# Reshaping a nanobody against a Xanthomonas colicin D immunity domain protein

Our starting design is a nanobody that meets a mostly helical surface on its target, a colicin D immunity protein domain-containing protein from Xanthomonas. Every structure and outcome here is a model's prediction, and none comes from an experiment.

Target sequence: MSFPDQITLDESMKLCLLYFERALRSSVMSPEEIYEEFGAHSGVAWELRQELLCGEALIDWDGMAAEQKIAVSRFISILKDMPLSAFSGEGLKDLLDPSWDIFRESANSFMIKDDMEGAG

Starting nanobody: QVQLVETGGGLVQPGGSLKLSCAASGSISSFNFMGWYRQAPGKQRELVATMRAYGKGDSEDSVKGRFTISRDNAKNTVYLQMNSLKPEDTAVYYCNAFSPNDGIHVYWGQGTQVTVSS

Predicted complex (target, then binder):
């Protein structure tokens, strides 16, 4: 029985965490760097948003500390409150919307705190 | 009900090359990521390379410059080109597809063995 017959919820959430953390690291890069990383196309902001929304599943996961769940819930709230102008299909221009600056500041602060506290 | 089937594994000498293929069967809708993972005996499964639907592929540092992920959307197939193979690359290689839409959906292939032996 080297492989489970089913993917456990825990394994799925660990992958979700991996991709969420990857998106979070991308989100604190400059708009130009993000744009290029995602293939320099018109839908980059929307794709970044979709990757970050992986975090919504982590809020219900017992493997994440309550403190971290609160931070992730805040990211999700910020993303969902962003204006349509941040996701208009205009590529780099979307990423220059001021709402992404607000998100980036929050994400950068969380990543610094998590690195200092979240060795687990 | 998506199935992923890996092919292309085998025995190869150090310095050699292999190209792995992962064919998707069944209904593939929009996956955010497809990728390759590997598991060596006694080790945890680790990410090797991943690729967004429309972005560049990205390989992990341990294989960067040697392994390249690519995809052919018309064939529903993802590839891993492995060059300059080393004994430490010996592992079972797994294809993975991930979608957070409508809940978390994770799909794994059965794996294909790659053995690099002098």
């Amino acid at each position: 029985m080297s492989f489970p017959d089913q993917i456990t919820l825990d394994e799925s959430m660990k992958l979700c965490l991996l991709y969420f953390e990857r998106a979070l690291r991308s989100s604190v890069m400059s708009p130009e760097e993000i744009y290029e990383e995602f293939g320099a196309h018109s839908g980059v902001a929307w794709e970044l948003r979709q990757e970050l929304l992986c975090g919504e599943a982590l809020i219900d996961w017992d493997g994440m500390a309550a403190e971290q769940k609160i931070a992730v819930s805040r990211f999700i709230s910020i993303l969902k409150d962003m204006p349509l102008s941040a996701f208009s299909g205009e590529g780099l221009k979307d990423l220059l919307d001021p709402s992404w600056d607000i998100f980036r500041e929050s994400a950068n602060s969380f990543m610094i705190k998590d690195d200092m506290e979240g060795a687990g | 009900q998506v199935q992923l089937v890996e092919t292309g594994g085998g025995l190869v000498q150090p310095g050699g090359s292999l190209k792995l293929s992962c064919a998707a069967s069944g209904s593939i809708s929009s996956f955010n990521f497809m990728g390759w993972y590997r598991q060596a005996p006694g080790k945890q499964r680790e990410l090797v390379a991943t690729m967004r639907a429309y972005g560049k592929g990205d390989s992990e540092d341990s294989v960067k410059g040697r392994f390249t992920i690519s995809r052919d959307n018309a064939k529903n197939t993802v590839y891993l080109q492995m060059n300059s193979l080393k004994p430490e690359d010996t592992a079972v290689y797994y294809c993975n597809a991930f979608s957070p839409n409508d809940g978390i959906h994770v799909y794994w292939g059965q794996g294909t063995q790659v053995t690099v032996s002098s």

Numbering runs sequentially along each chain, without an antibody scheme. The binder's CDR3 lays F98, P100 and I104 over a largely nonpolar target patch that includes L15, C16, Y19 and C54. From CDR2, R52 pairs with target E37 and E51, and D58 with target R22. Each round makes replacements in the incumbent, the best binder so far.

## R52V and N96D

Besides its salt bridges, binder R52 rests against target F38, while binder N96 grazes target L15 and Y19. Would R52V with N96D be a step backward? Yes, predicted binding worsens sharply, and we keep the starting design.

No reliable pose emerges. Valine cannot reach or neutralize the glutamates, and aspartate puts a charge near a leucine, so either could be responsible.

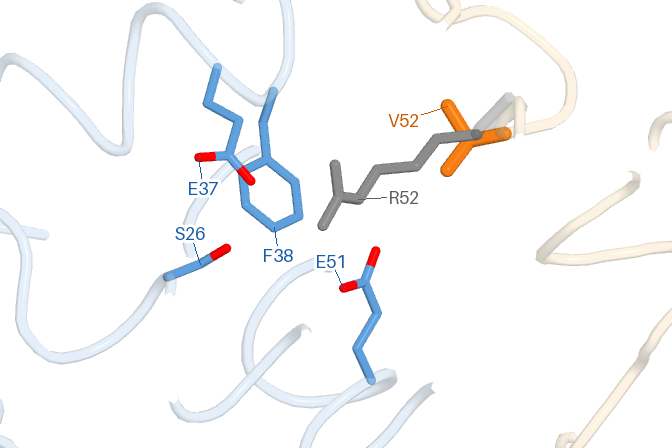
R52V on the earlier design's pose near target E37, F38 and E51, with the old side chain gray, the new one orange and target residues blue. Only one of the repeated predictions is pictured each time, with dashes for its possible hydrogen bonds; the text counts only contacts that most of the models share.

## V106Q

Binder V106 leans on target I7. How would binding shift with V106Q? It would probably not shift, so the incumbent stays.

The glutamine hydrogen-bonds to target S12, including its backbone. New hydrogen bonds must repay the cost of shedding water, which may make this an even trade.

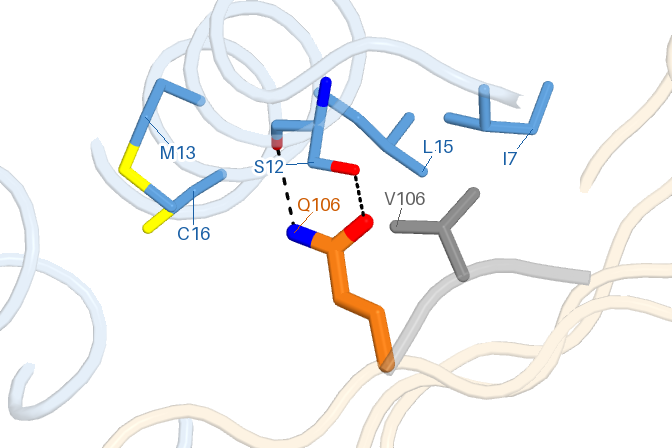
V106Q with target I7, S12 and L15.

## Y54P

Binder Y54 brushes target F38, G39, H41 and E47. Does the nanobody bind better with Y54P? No, it is predicted to bind worse, and we drop the replacement.

The model cannot place this variant with confidence. Proline restricts the backbone and may distort CDR2 close to R52.

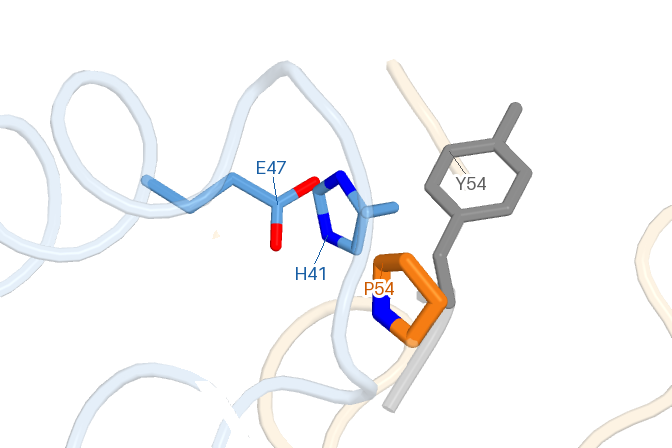
Y54P with target H41 and E47.

## T50R and N96W

Binder T50 lies lightly against target Y19 and R22, and N96 against target L15 and Y19. Would T50R with N96W set us back? Yes, modelled binding worsens, and neither is kept.

The pose is uncertain. Both side chains grow considerably and may crowd Y19, and the arginine could also repel target R22.

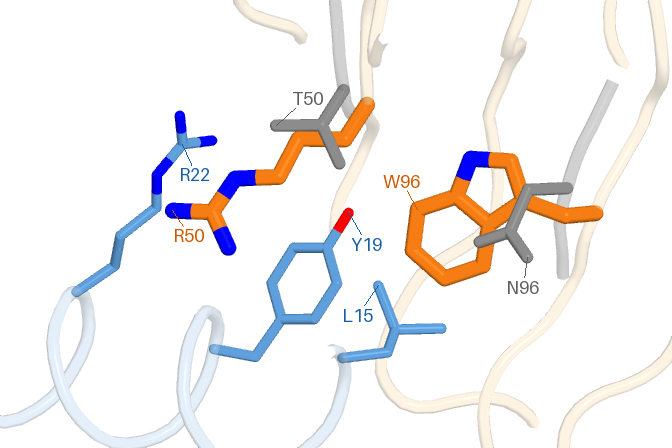
T50R and N96W with target L15, Y19 and R22.

## F33H and P100I

Binder F33 sits against target Y19 and E51, and P100 against target C54. What would F33H with P100I do to binding? It would probably strengthen greatly, and this variant becomes the incumbent.

H33 stays on Y19 and hydrogen-bonds to E51, while I100 covers target Q50 as well as C54. Binder N101 loses its hydrogen bond to Q50. A polar ring plausibly suits a glutamate better, and isoleucine offers more nonpolar surface, but we cannot divide the credit.

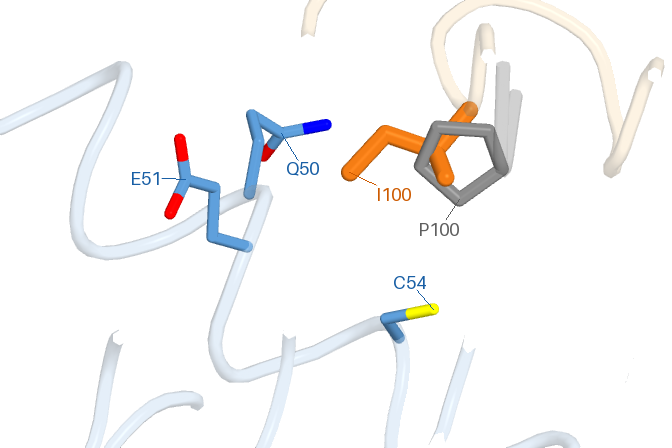
P100I with target Q50, E51 and C54.

## I104F

In the incumbent, I104 touches target C16. Is binding better with I104F? No, the prediction is worse, so isoleucine stays.

The ring meets target S12, M13 and A57 instead, and binder F98 and V106 both come off target L15. The added bulk may be nudging CDR3 out of its seat.

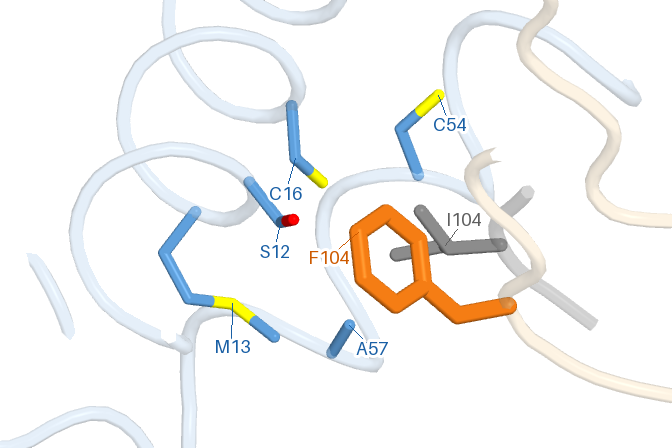
I104F with target S12, M13, C16 and A57.

## T50S and F98L

Binder T50 now packs against target Y19 and hydrogen-bonds to R22, and F98 spans target L15, C16, Y19 and C54. Would T50S with F98L cost us ground? Yes, computed binding weakens, and the incumbent holds.

Serine preserves threonine's contacts, but leucine reaches only Y19 and C54, and binder I104 also leaves C16. An underfilled patch is the likelier explanation, though neither replacement is tried alone.

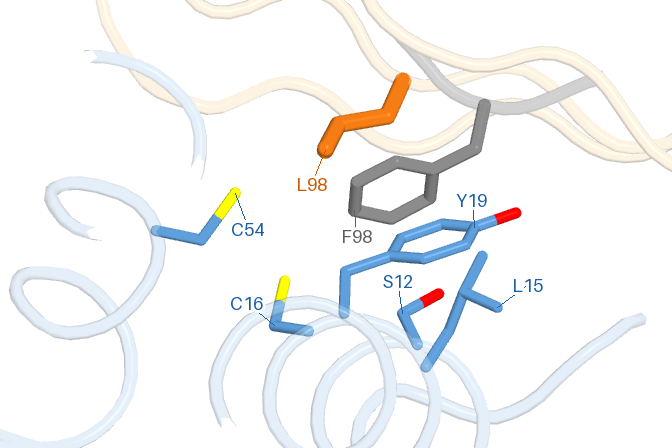
F98L with target L15, C16, Y19 and C54.

## G55T

Binder G55 skims target E37, F38 and G39. How would binding respond to G55T? It would likely weaken a great deal, so we retain glycine.

Threonine keeps only a faint contact with E37. The contacts hardly explain so large a loss; perhaps this turn needs glycine's small size or backbone freedom.

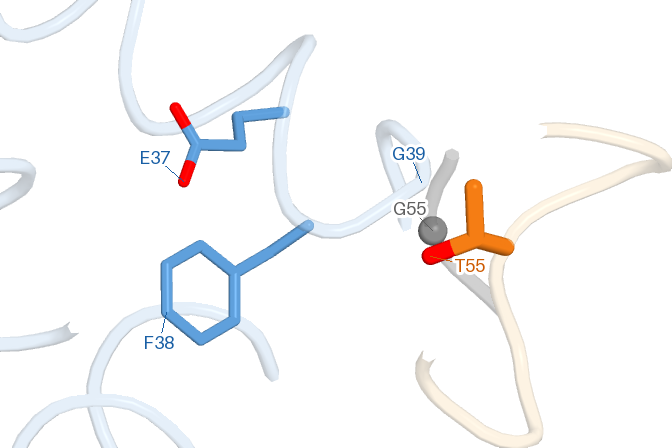
G55T with target E37, F38 and G39.

## R52V and I104V

Binder R52 still bridges target E37 and E51, and I104 touches target C16. Does the nanobody do better with R52V and I104V? No, it is predicted to do far worse, and both are discarded.

There is no dependable pose. Trimming isoleucine to valine is a modest change, so suspicion falls on the missing arginine, as in the first round.

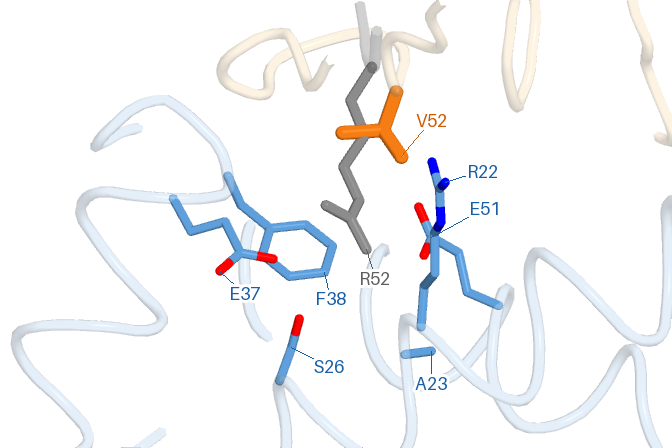
R52V on the earlier design's pose, with target E37, F38 and E51.

## R52L and F98Y

Binder R52 lies across target F38 between its glutamate partners, and F98 covers the patch around target C16. Would R52L with F98Y be a step backward? Yes, a large one in the model, leaving the incumbent in place.

The binding position is unresolved. Leucine offers packing without charge, and tyrosine may push a hydroxyl into nonpolar surroundings.

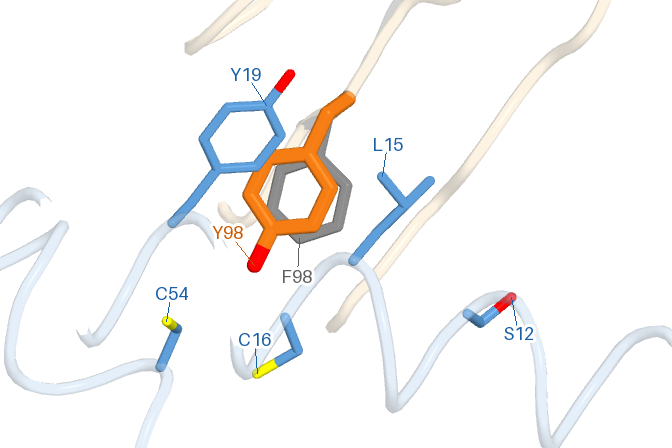
F98Y with target L15, C16, Y19 and C54.

## A53R

Binder A53 has no lasting contact with the target. How would binding change with A53R? It would probably strengthen, giving us a new incumbent.

R53 forms a salt bridge with target E47, and binder N32 gains a hydrogen bond to target Q50. A long, positive side chain seems to recruit an acid beyond alanine's reach.

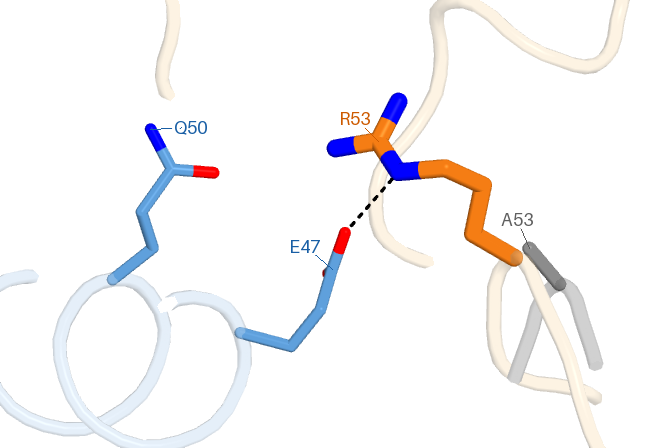
A53R with target E47 and Q50.

## S99R and I104F

Binder S99 makes no steady target contact, and I104 now touches target M13 and C16. Is binding better with S99R and I104F? Yes, it is predicted to improve, and both are carried forward.

F104 spreads over target S12, M13, C16, C54 and A57, and I100 gains a backbone hydrogen bond to target Q50. R99 finds no steady partner. Since I104F alone lost ground earlier, context seems to matter: R99, the newly acquired R53, or both may help the ring settle.

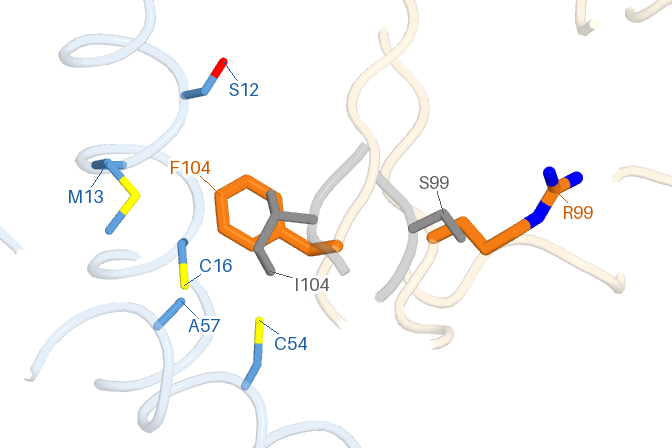
I104F and S99R with target S12, M13, C16, C54 and A57.

## H33W and R52F

Binder H33 rests on target Y19, and both it and R52 engage target E51. Would H33W with R52F move us backward? Yes, expected binding falls steeply, and we keep neither.

No trustworthy pose results. Large rings may crowd this spot while depriving E51 of suitable polar partners.

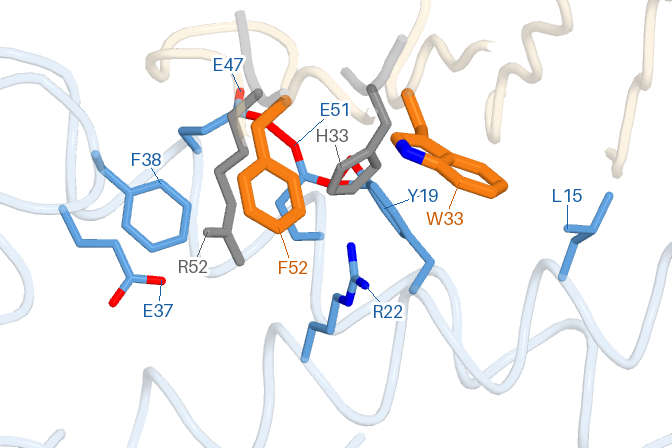
R52F and H33W with target Y19, E37, F38 and E51.

## N32R and F104L

Binder N32 hydrogen-bonds to target Q50, and F104 covers the target from S12 across to A57. Where would N32R with F104L take binding? It would likely weaken markedly, so the incumbent remains.

R32 gains a salt bridge with target E47, but L104 holds only S12 and M13. The hydrogen bonds from H33 to target E51 and from I100 to Q50 also vanish. The extra ion pair apparently cannot offset these losses, whichever replacement causes them.

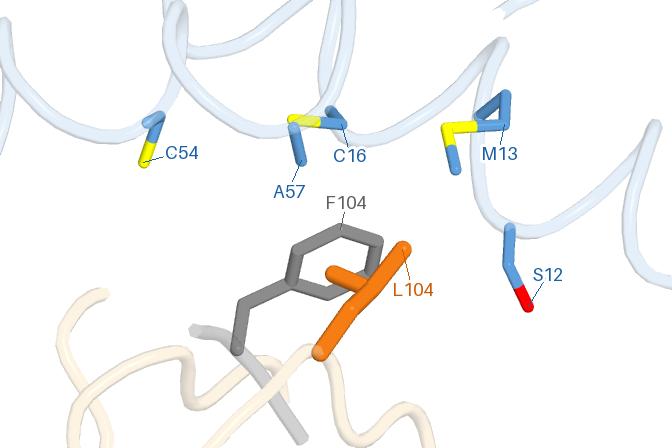
F104L with target S12, M13, C16, C54 and A57.

## I100Y and V106I

Binder I100 fits against target Q50, E51 and C54, and V106 now against target S12 and L15. Do I100Y and V106I make a better binder? No, the model rates it far worse, and both are dropped.

I106 keeps valine's partners. Y100 reaches target L53 and hydrogen-bonds to E56, but gives up E51 and the backbone bond to Q50. Binder N32 and T50 lose their hydrogen bonds, and F98 leaves target L15, suggesting that extra bulk shifts the whole interface.

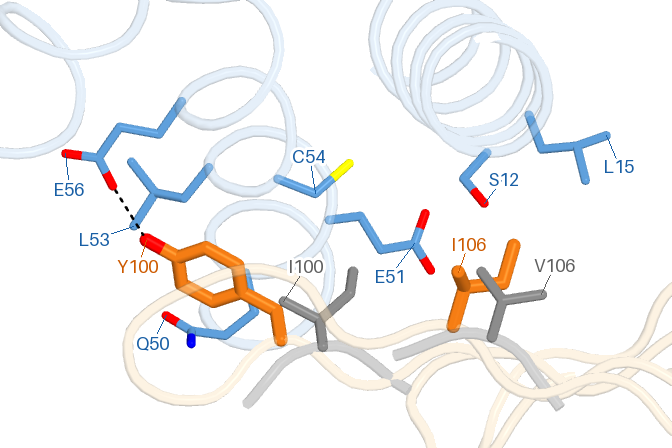
I100Y and V106I with target S12, L15, Q50, C54 and E56.

## R53Y

Binder R53 pairs with target E47. Would R53Y be a step backward? Yes, predicted binding worsens greatly, and arginine stays.

Tyrosine only grazes E47. Binder N32 loses its bond to target Q50, and T50 loses target Y19 and R22. The lost charge probably matters, and a stiff ring may also disturb its neighbors.

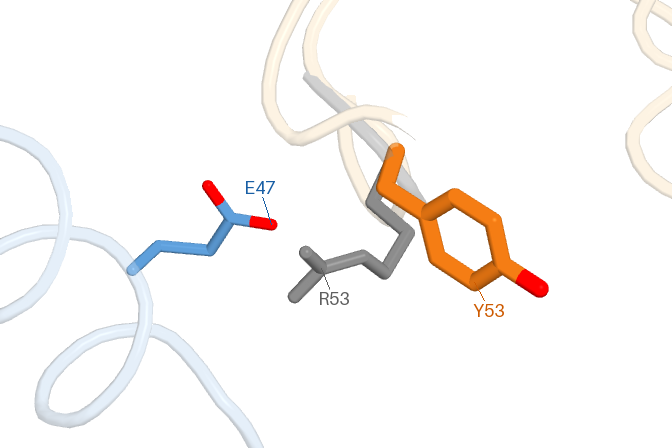
R53Y with target E47, the old binder laid onto the new pose.

## What this target wants from a binder

The best design carries F33H, A53R, S99R, P100I and I104F. It is predicted to bind far better than the start, with a confidently modelled interface.

Final nanobody: QVQLVETGGGLVQPGGSLKLSCAASGSISSFNHMGWYRQAPGKQRELVATMRRYGKGDSEDSVKGRFTISRDNAKNTVYLQMNSLKPEDTAVYYCNAFRINDGFHVYWGQGTQVTVSS

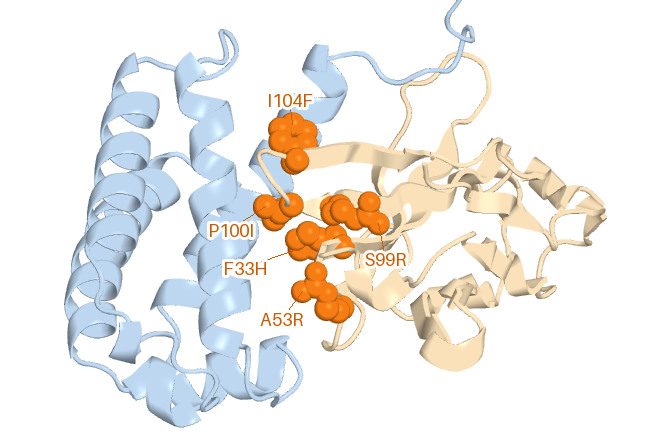
The whole final complex, with the target pale blue, the binder pale orange and side chains that differ from the start as orange spheres.

The predictions favor positive charge facing the target's acids: binder R52 against E37 and E51, and R53 against E47. Every variant lacking R52 fares far worse, though each carries a second replacement. Polar side chains complete this region, with binder H33 bonding to target E51, N32 to Q50, and T50 and E60 meeting R22.

Over the target's nonpolar patch, they favor a closely fitted CDR3: phenylalanine at 98 across L15, C16, Y19 and C54, and isoleucine at 100 against Q50, E51 and C54. Phenylalanine at 104 is favored only in the company of R53 and R99. Binder position 106 tolerates glutamine in the starting design, while framework Y37 and W108 pack against target L15 and I7.

The predictions argue against proline at binder position 54, threonine in place of G55, and uncharged replacements for the CDR2 arginines. Less directly, they discourage shrinking F98 or F104 and adding bulk at 50, 96 or 100. A new contact counts for little here when established ones are lost along the way.